# An antibody Fv against 8-oxo-dGTP diphosphatase

A phenylalanine on a helix near the end of our target offers its ring to the antibody's heavy chain. Around it lie leucines, an arginine, and a strand carrying serines and a threonine. The target is an 8-oxo-dGTP diphosphatase from Alphaproteobacteria.

Target sequence: MKIVGTAIIADKEGRILIGQRPEGKDLAGLWEFPGGKQEAGETVEQCIVREIREELGVCCRVGNFLMSTSKAYPHGEFKLMFYRAELDGTAEPQPLVHQELRWVRPEELAQYAFPPADVEIINFLRGTPEN

Starting antibody: VH: QVQLQESGAELVRPGASVKLSCKASGYDITDNQINWVKQRPGQGLEWIGNIDPFFGIINYNQKFKDKATLTVDKSSNTAYIQLSSPTSEDSAVYYCTRSTAFGLYWGQGTTLTVSA VL: DIQLTQSPALMSASPGEKVTMTCSASSSVSFMYWYQQKPRSSPKPWIYLTSNLASGVPARFSGSGSGTSYSLTISSMEAEDAATYYCQQDKNNVLTFGGGTKLELK

The two are predicted to dock like this:
Amino acid sequence: MKIVGTAIIADKEGRILIGQRPEGKDLAGLWEFPGGKQEAGETVEQCIVREIREELGVCCRVGNFLMSTSKAYPHGEFKLMFYRAELDGTAEPQPLVHQELRWVRPEELAQYAFPPADVEIINFLRGTPEN
Amino acid sequence: QVQLQESGAELVRPGASVKLSCKASGYDITDNQINWVKQRPGQGLEWIGNIDPFFGIINYNQKFKDKATLTVDKSSNTAYIQLSSPTSEDSAVYYCTRSTAFGLYWGQGTTLTVSA
Amino acid sequence: DIQLTQSPALMSASPGEKVTMTCSASSSVSFMYWYQQKPRSSPKPWIYLTSNLASGVPARFSGSGSGTSYSLTISSMEAEDAATYYCQQDKNNVLTFGGGTKLELK
Repeated sequence: MKIVGTAIIADKEGRILIGQRPEGKDLAGLWEFPGGKQEAGETVEQCIVREIREELGVCCRVGNFLMSTSKAYPHGEFKLMFYRAELDGTAEPQPLVHQELRWVRPEELAQYAFPPADVEIINFLRGTPEN
Repeated sequence: QVQLQESGAELVRPGASVKLSCKASGYDITDNQINWVKQRPGQGLEWIGNIDPFFGIINYNQKFKDKATLTVDKSSNTAYIQLSSPTSEDSAVYYCTRSTAFGLYWGQGTTLTVSA
Repeated sequence: DIQLTQSPALMSASPGEKVTMTCSASSSVSFMYWYQQKPRSSPKPWIYLTSNLASGVPARFSGSGSGTSYSLTISSMEAEDAATYYCQQDKNNVLTFGGGTKLELK
């Protein structure tokens, strides 16, 4: 089973960074959380740091584990592992691979189309109405 | 060493609100979701709810929504569960757990006895 | 909520026997977790993300399954394996546990 490390990057105001998948890729035009496939010899946290540098041009500090989910593909199963992360420093993330980046409030996540694999983390981030 | 240290055994009268504590040591309590789990004598495990101390999100098992209140005090690195109007049905061991990528890690449990 | 049904509720095995217990979910889940609990002790992580052994768990244990059907297997029973085993799922951040399988040494 392959591992995908995924970052839930939150700012001080609790907004979450999302990126729009570019045209010409699978699920083009859908929104996603930054991340990618784990490579041999790295932890999931190291995978997230590398992917954020590659995709956003910034450094991040990986925080707590949030949840896991799986997605079946014709070639096998992927484990999606979601971690909280913070950007390290004051540099603005750049859309190096995404069509667009947005900082969104958790309650606004429902306004964006995400892949089915993100349903659980979306529901978590939107929270229970009665906190 | 990373640990969850729960408060000691409690004996309470029916109806008297009770608050059980779960102190995190060796890590910052905001680094994991905290779950509470009930186990009656000789019975299975029942999830009460969890709290994400970083996002401030609380999720309850509907069975316990009117019974339990989950809180965290970040300054003391401690999670709490408050049980309202306890009855004999609330007599149980209460565990706090932290959610990790490797599953749940458990405190030692607190025995609550609600006297008849 | 997703109900988890463990089977059997109670079983016995002699040293060296293969042991298999099951956990059925009322609807599809992504992963199954397993915990071992001995009397007067907290549950311990045993298997995570369906098939990975927790730290310190003997290699004779294995986990498998997908969708609604999951199992825990001991390839060769040992006396120390006598315990109650609980399965757990966390879909949509709502946790449920199975009722437990009590494994006794015969």

All structures and outcomes here are computational predictions, plausible but not measured. Numbering runs sequentially along each chain, and residues without a chain label belong to the target.

Our phenylalanine is Phe124. At the start, the heavy chain covers it along with Leu66, Arg84 and Leu125, while the light chain lies along Met67 to Ser70 and reaches Lys79 and Glu120. We compare each mutant with the parent sequence, the best design so far.

## 1. Heavy-chain D31N/D52M, light-chain F31Y

This mutant is expected to be a much weaker binder. In the parent sequence, heavy-chain Asp31 forms a salt bridge with Arg84, heavy-chain Asp52 meets Phe124, and light-chain Phe31 lies across Ser68 to Ser70 and Lys79. The mutant cannot be placed reliably, so we cannot say which edit is responsible.

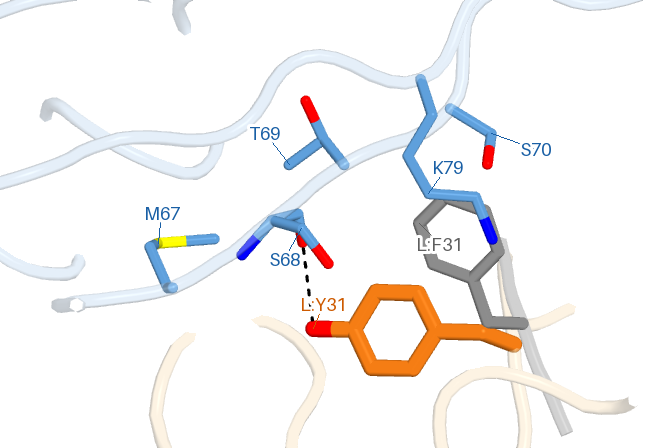
Light-chain F31Y near Ser68, Ser70 and Lys79, with the old side chain gray, the new one orange and target residues blue. In every panel, a dashed line is a polar contact in that particular model; only those that persist from model to model count as bonds in the text.

## 2. Heavy-chain N32Q, light-chain F31V

These edits are predicted to weaken binding greatly. Heavy-chain Asn32 only grazes Asn64, so suspicion falls on the valine, which would cover less of the target strand than a ring does. With the mutant's position uncertain, that remains an inference.

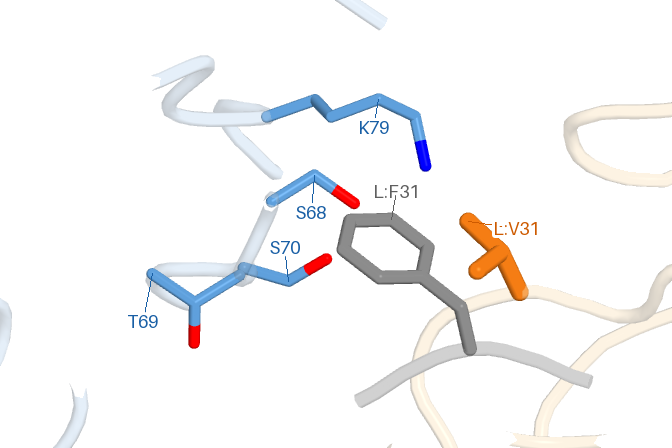
Light-chain F31V beside Ser68, Thr69, Ser70 and Lys79.

## 3. Heavy-chain F54M, light-chain F31P

Again we expect a much weaker binder, and no dependable complex emerges. Heavy-chain Phe54 rests against Arg84, and methionine lacks its flat face. Proline removes the light-chain ring and may also distort CDR-L1.

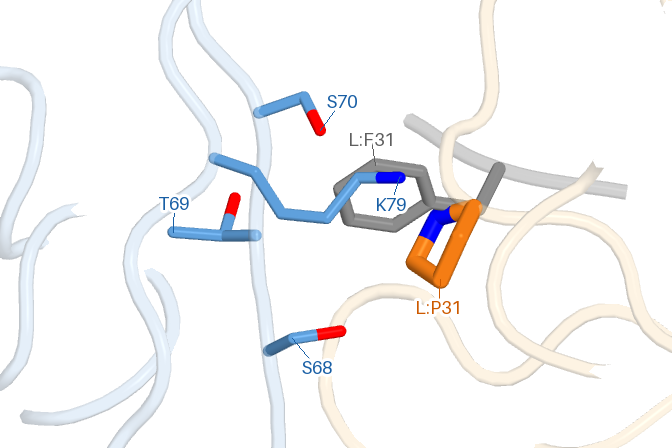
Light-chain F31P with Ser68, Thr69, Ser70 and Lys79.

## 4. Heavy-chain T100Q, light-chain N92S

Binding is predicted to weaken sharply with this pair. Heavy-chain Thr100 hardly reaches Phe65, whereas light-chain Asn92 sits against Glu120 and hydrogen-bonds to it through its own backbone. Serine could keep such a bond, and without a trustworthy structure the loss goes unexplained.

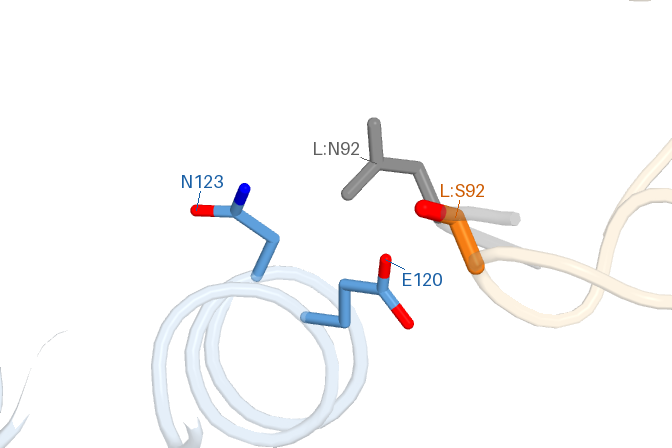
Light-chain N92S near Glu120 and Asn123.

## 5. Heavy-chain D31K/I57D

This mutant is expected to be a far weaker binder, with no settled position on the target. Lysine puts a positive charge where aspartate paired with Arg84. The other edit brings a carboxylate to where isoleucine met Phe124, Leu125 and Gly127. Either charge repulsion or charge burial could be costly.

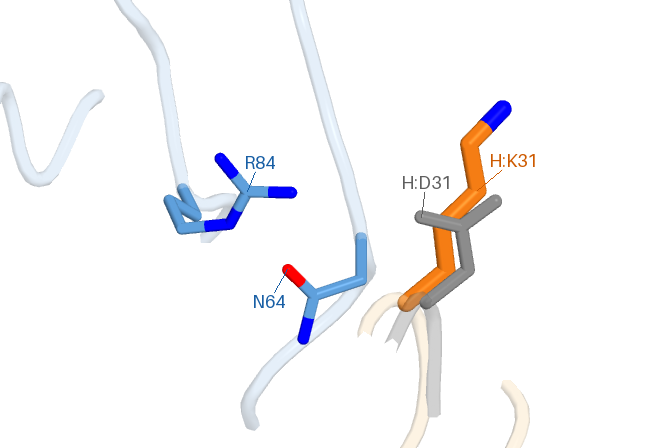
Heavy-chain D31K, laid onto the parent's pose, near Asn64 and Arg84.

## 6. Heavy-chain N32D/F55W

Together, these edits are predicted to strengthen binding. Heavy-chain Phe55, in CDR-H2, contacts Leu66, Arg84, Phe124 and Leu125. Tryptophan gives up Phe124 but reaches Ile8, Ala10 and Ile16, suggesting that the larger ring fills a hydrophobic pocket more completely. Heavy-chain residue 32 just brushes Asn64 either way, though we cannot separate its contribution.

The antibody shifts, gaining a hydrogen bond from the backbone of light-chain Ser30 to Lys79 and losing the one from light-chain Asn92 to Glu120. Both edits enter the parent sequence.

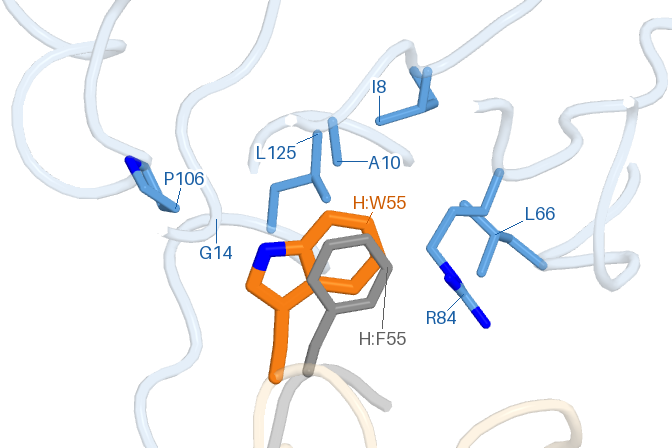
Heavy-chain F55W among Ile8, Ala10, Leu66, Arg84 and Leu125.

## 7. Heavy-chain D31K, light-chain F31Y/K91Y

Here the prediction is much weaker binding. Lysine again replaces the partner of Arg84. Tyrosines replace light-chain Phe31, now against Met1, Ser68, Lys79 and Met81, and light-chain Lys91, which hydrogen-bonds to Ser70. The new contacts are too uncertain to read.

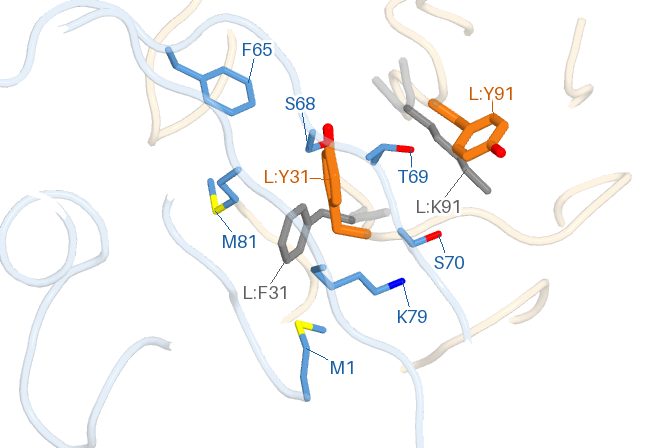
Light-chain F31Y/K91Y, laid onto the parent's pose, near Ser68, Ser70, Lys79 and Met81.

## 8. Light-chain S28H/V29Y

We expect this mutant to be a weaker binder. Light-chain residue 28 stays at the fringe of Glu77. The backbone hydrogen bond from light-chain Val29 to Lys79 disappears, and the tyrosine only skims Ser68 and Ser70. Light-chain Ser30 also loses its hold on Ser68, Thr69 and Lys79, so the bulky ring probably displaces the loop.

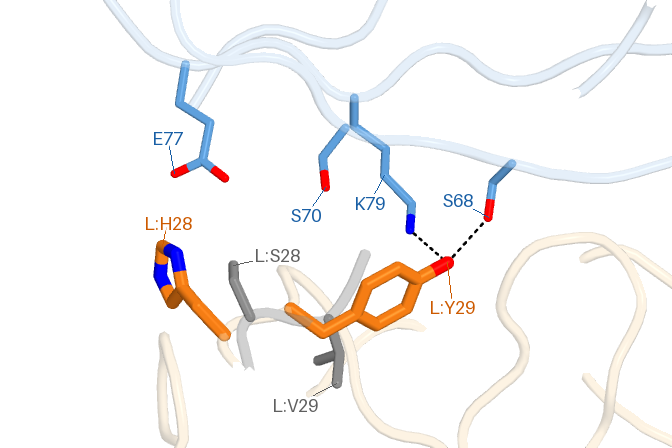
Light-chain S28H/V29Y with Ser68, Ser70, Glu77 and Lys79.

## 9. Heavy-chain F54M/W55Y

This pair is predicted to weaken binding severely. Heavy-chain Phe54 lies against Ala10, Gly14 and Arg84, next to the tryptophan in its pocket. Tyrosine is smaller than tryptophan and would bring a hydroxyl into mostly nonpolar surroundings, although we have no reliable complex to check that explanation.

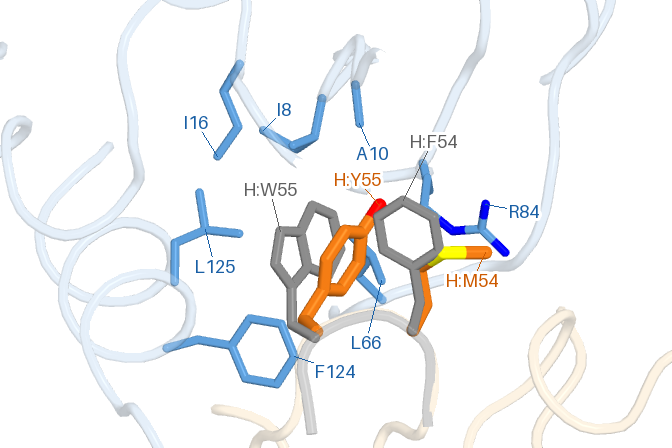
Heavy-chain F54M/W55Y, laid onto the parent's pose, near Ile8, Ala10, Arg84 and Leu125.

## 10. Heavy-chain Q33I/A101E, light-chain N93G

This mutant is expected to be a stronger binder. Heavy-chain residue 33 trades a hydrogen bond to the Leu66 backbone for nonpolar contact with Leu66 and Phe124. Heavy-chain Glu101 stays against Phe65 and hydrogen-bonds to Tyr83, which alanine merely touched. Light-chain Gly93 largely lets go of Met67.

The antibody shifts again, and heavy-chain Trp55 adds Gly14 and Pro106, while light-chain Ser30 loses its bond to Lys79. We carry all three edits forward without being able to credit any one.

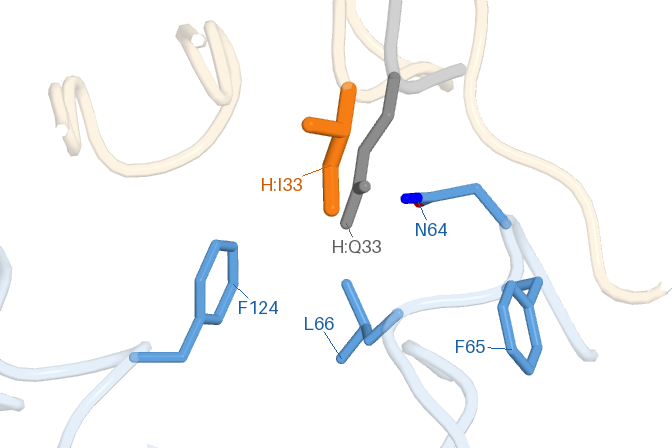
Heavy-chain Q33I beside Phe65, Leu66 and Phe124.

## 11. Heavy-chain I57F, light-chain K91H

Binding is predicted to be far weaker. Locally, both edits add contacts: phenylalanine reaches Pro106 as well as Leu125, and histidine hydrogen-bonds to Glu120, which lysine scarcely met. But look elsewhere. Arg84 switches its salt bridge from heavy-chain Asp31 to heavy-chain Asp52, and light-chain Asn92 loses hydrogen bonds to Glu120 and Asn123. That rearrangement may outweigh the local gains.

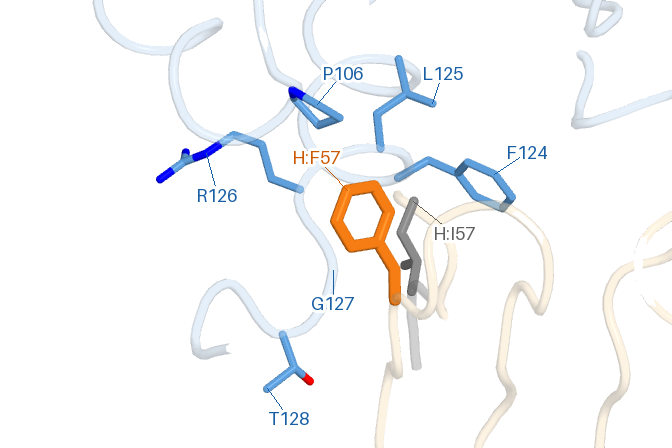
Heavy-chain I57F near Pro106, Phe124, Leu125 and Gly127.

## 12. Heavy-chain I33A, light-chain L49A/G93P

These edits are expected to give a much weaker binder. Where heavy-chain Ile33 spans Leu66 and Phe124, alanine makes no lasting contact, probably leaving a gap. Both light-chain positions are marginal before and after, though proline could reshape CDR-L3, where light-chain Asn92 no longer rests against Glu120.

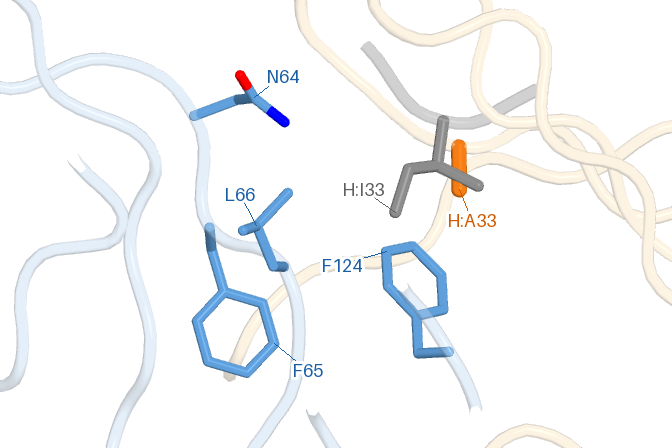
Heavy-chain I33A beside Phe65, Leu66 and Phe124.

## 13. Heavy-chain D52I, light-chain D90S

Replacing these aspartates is predicted to strengthen binding. Heavy-chain Asp52 now only skirts Leu66 and Phe124, whereas isoleucine settles against the Phe124 ring, plausibly a better neighbor for it than a charge. Light-chain residue 90 goes from faint contact with Met67 and Glu120 to none that persists. Elsewhere, heavy-chain Asn59 gains a hydrogen bond to the Phe124 backbone, and light-chain Ser30 gains one to Thr69. Both edits join the parent sequence.

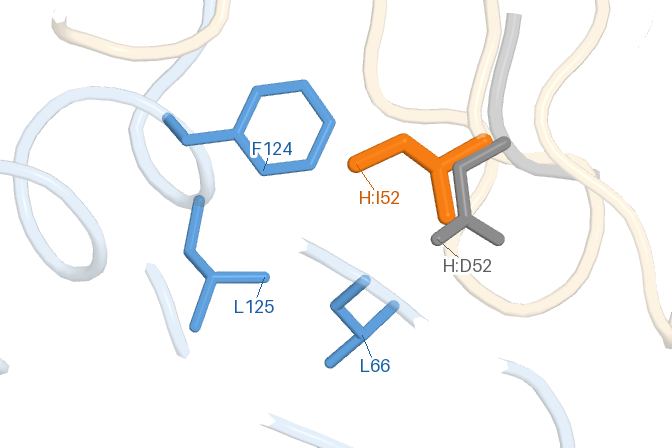
Heavy-chain D52I with Leu66, Phe124 and Leu125.

## 14. Heavy-chain W55Y/I58T

We expect a far weaker binder, and its placement is unresolved. Heavy-chain Trp55 by now both fills its pocket and hydrogen-bonds to the Gly14 backbone, a combination tyrosine may not match. Heavy-chain Ile58 pairs with Thr128 backbone to backbone, which threonine could in principle preserve.

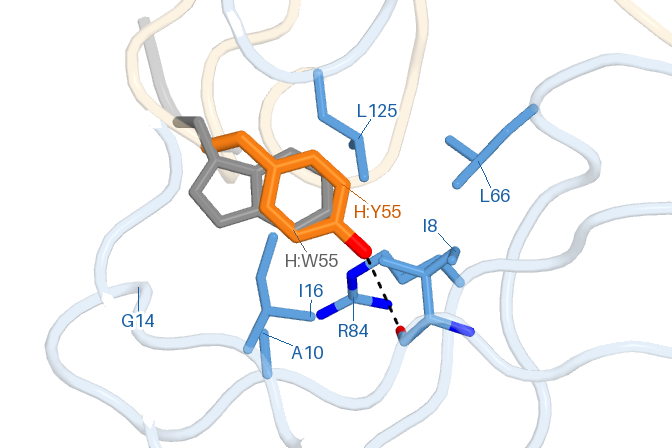
Heavy-chain W55Y among Ile8, Gly14, Ile16, Leu66 and Leu125.

## 15. Heavy-chain W55F, light-chain N92G

This combination is predicted to weaken binding greatly. Phenylalanine keeps much of the pocket but loses Gly14 and Pro106, and it has no ring NH to donate. Glycine retains its backbone bond to Glu120 but loses asparagine's other contacts with Glu120 and Asn123. Heavy-chain Asn59 and Tyr60 also lose hydrogen bonds to Phe124 and Thr128, respectively.

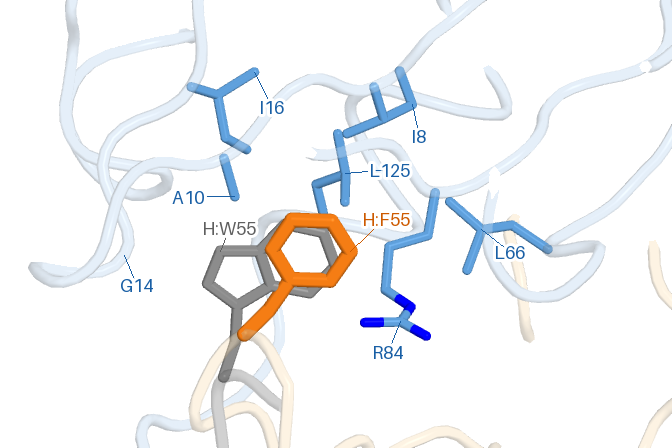
Heavy-chain W55F among Ile8, Ala10, Gly14, Ile16 and Leu125.

## 16. Heavy-chain W55F/E101A, light-chain G93N

Restoring these starting residues is expected to make a much weaker binder. Phenylalanine reaches only Ile8, Leu66 and Leu125, and alanine keeps Phe65 but loses the hydrogen bond to Tyr83. Light-chain Asn93 meets Phe124 more closely than glycine does, apparently without compensating.

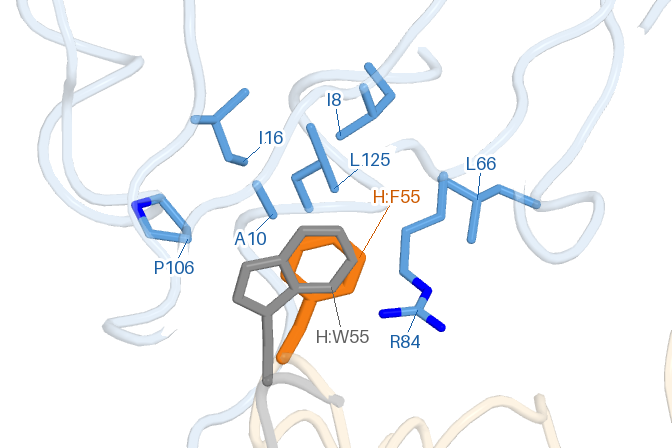
Heavy-chain W55F with Ile8, Leu66, Arg84, Pro106 and Leu125.

## What this target wants

The best design is mutant 13, expected to be a much stronger binder than the starting antibody. It carries heavy-chain N32D/Q33I/D52I/F55W/A101E and light-chain D90S/N93G.

Final antibody: VH: QVQLQESGAELVRPGASVKLSCKASGYDITDDIINWVKQRPGQGLEWIGNIIPFWGIINYNQKFKDKATLTVDKSSNTAYIQLSSPTSEDSAVYYCTRSTEFGLYWGQGTTLTVSA VL: DIQLTQSPALMSASPGEKVTMTCSASSSVSFMYWYQQKPRSSPKPWIYLTSNLASGVPARFSGSGSGTSYSLTISSMEAEDAATYYCQQSKNGVLTFGGGTKLELK

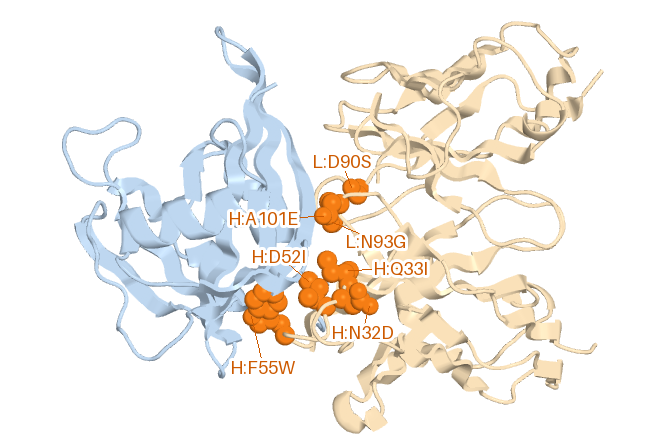
The final complex, with the target pale blue, the antibody pale orange and side chains that differ from the start as orange spheres.

Because edits always come in groups, our lessons about single positions are inferences. The predictions favor a hydrophobic center: heavy-chain Trp55 in the pocket around Ile8, Ile16, Leu66 and Leu125, and isoleucines at heavy-chain 33 and 52 against Phe124. Beside them, heavy-chain Phe54 covers Ala10 and Arg84, and heavy-chain Ile57 meets Pro106 and Leu125.

Around that center they favor matched polar partners: heavy-chain Asp31 for Arg84, heavy-chain Glu101 for Tyr83, and light-chain Asn92 for Glu120 and Asn123. Heavy-chain residues 58 to 60 hydrogen-bond to Phe124 and Thr128, while light-chain Ser30 and Phe31 lay a hydroxyl and a plain aromatic ring along the strand at Thr69.

They disfavor designs that shrink heavy-chain Trp55 or Ile33, replace light-chain Phe31 or Asn92, crowd CDR-L1, or face Arg84 with a positive charge. Nor do they reward a new local contact for its own sake, so check what each edit costs across the rest of the interface.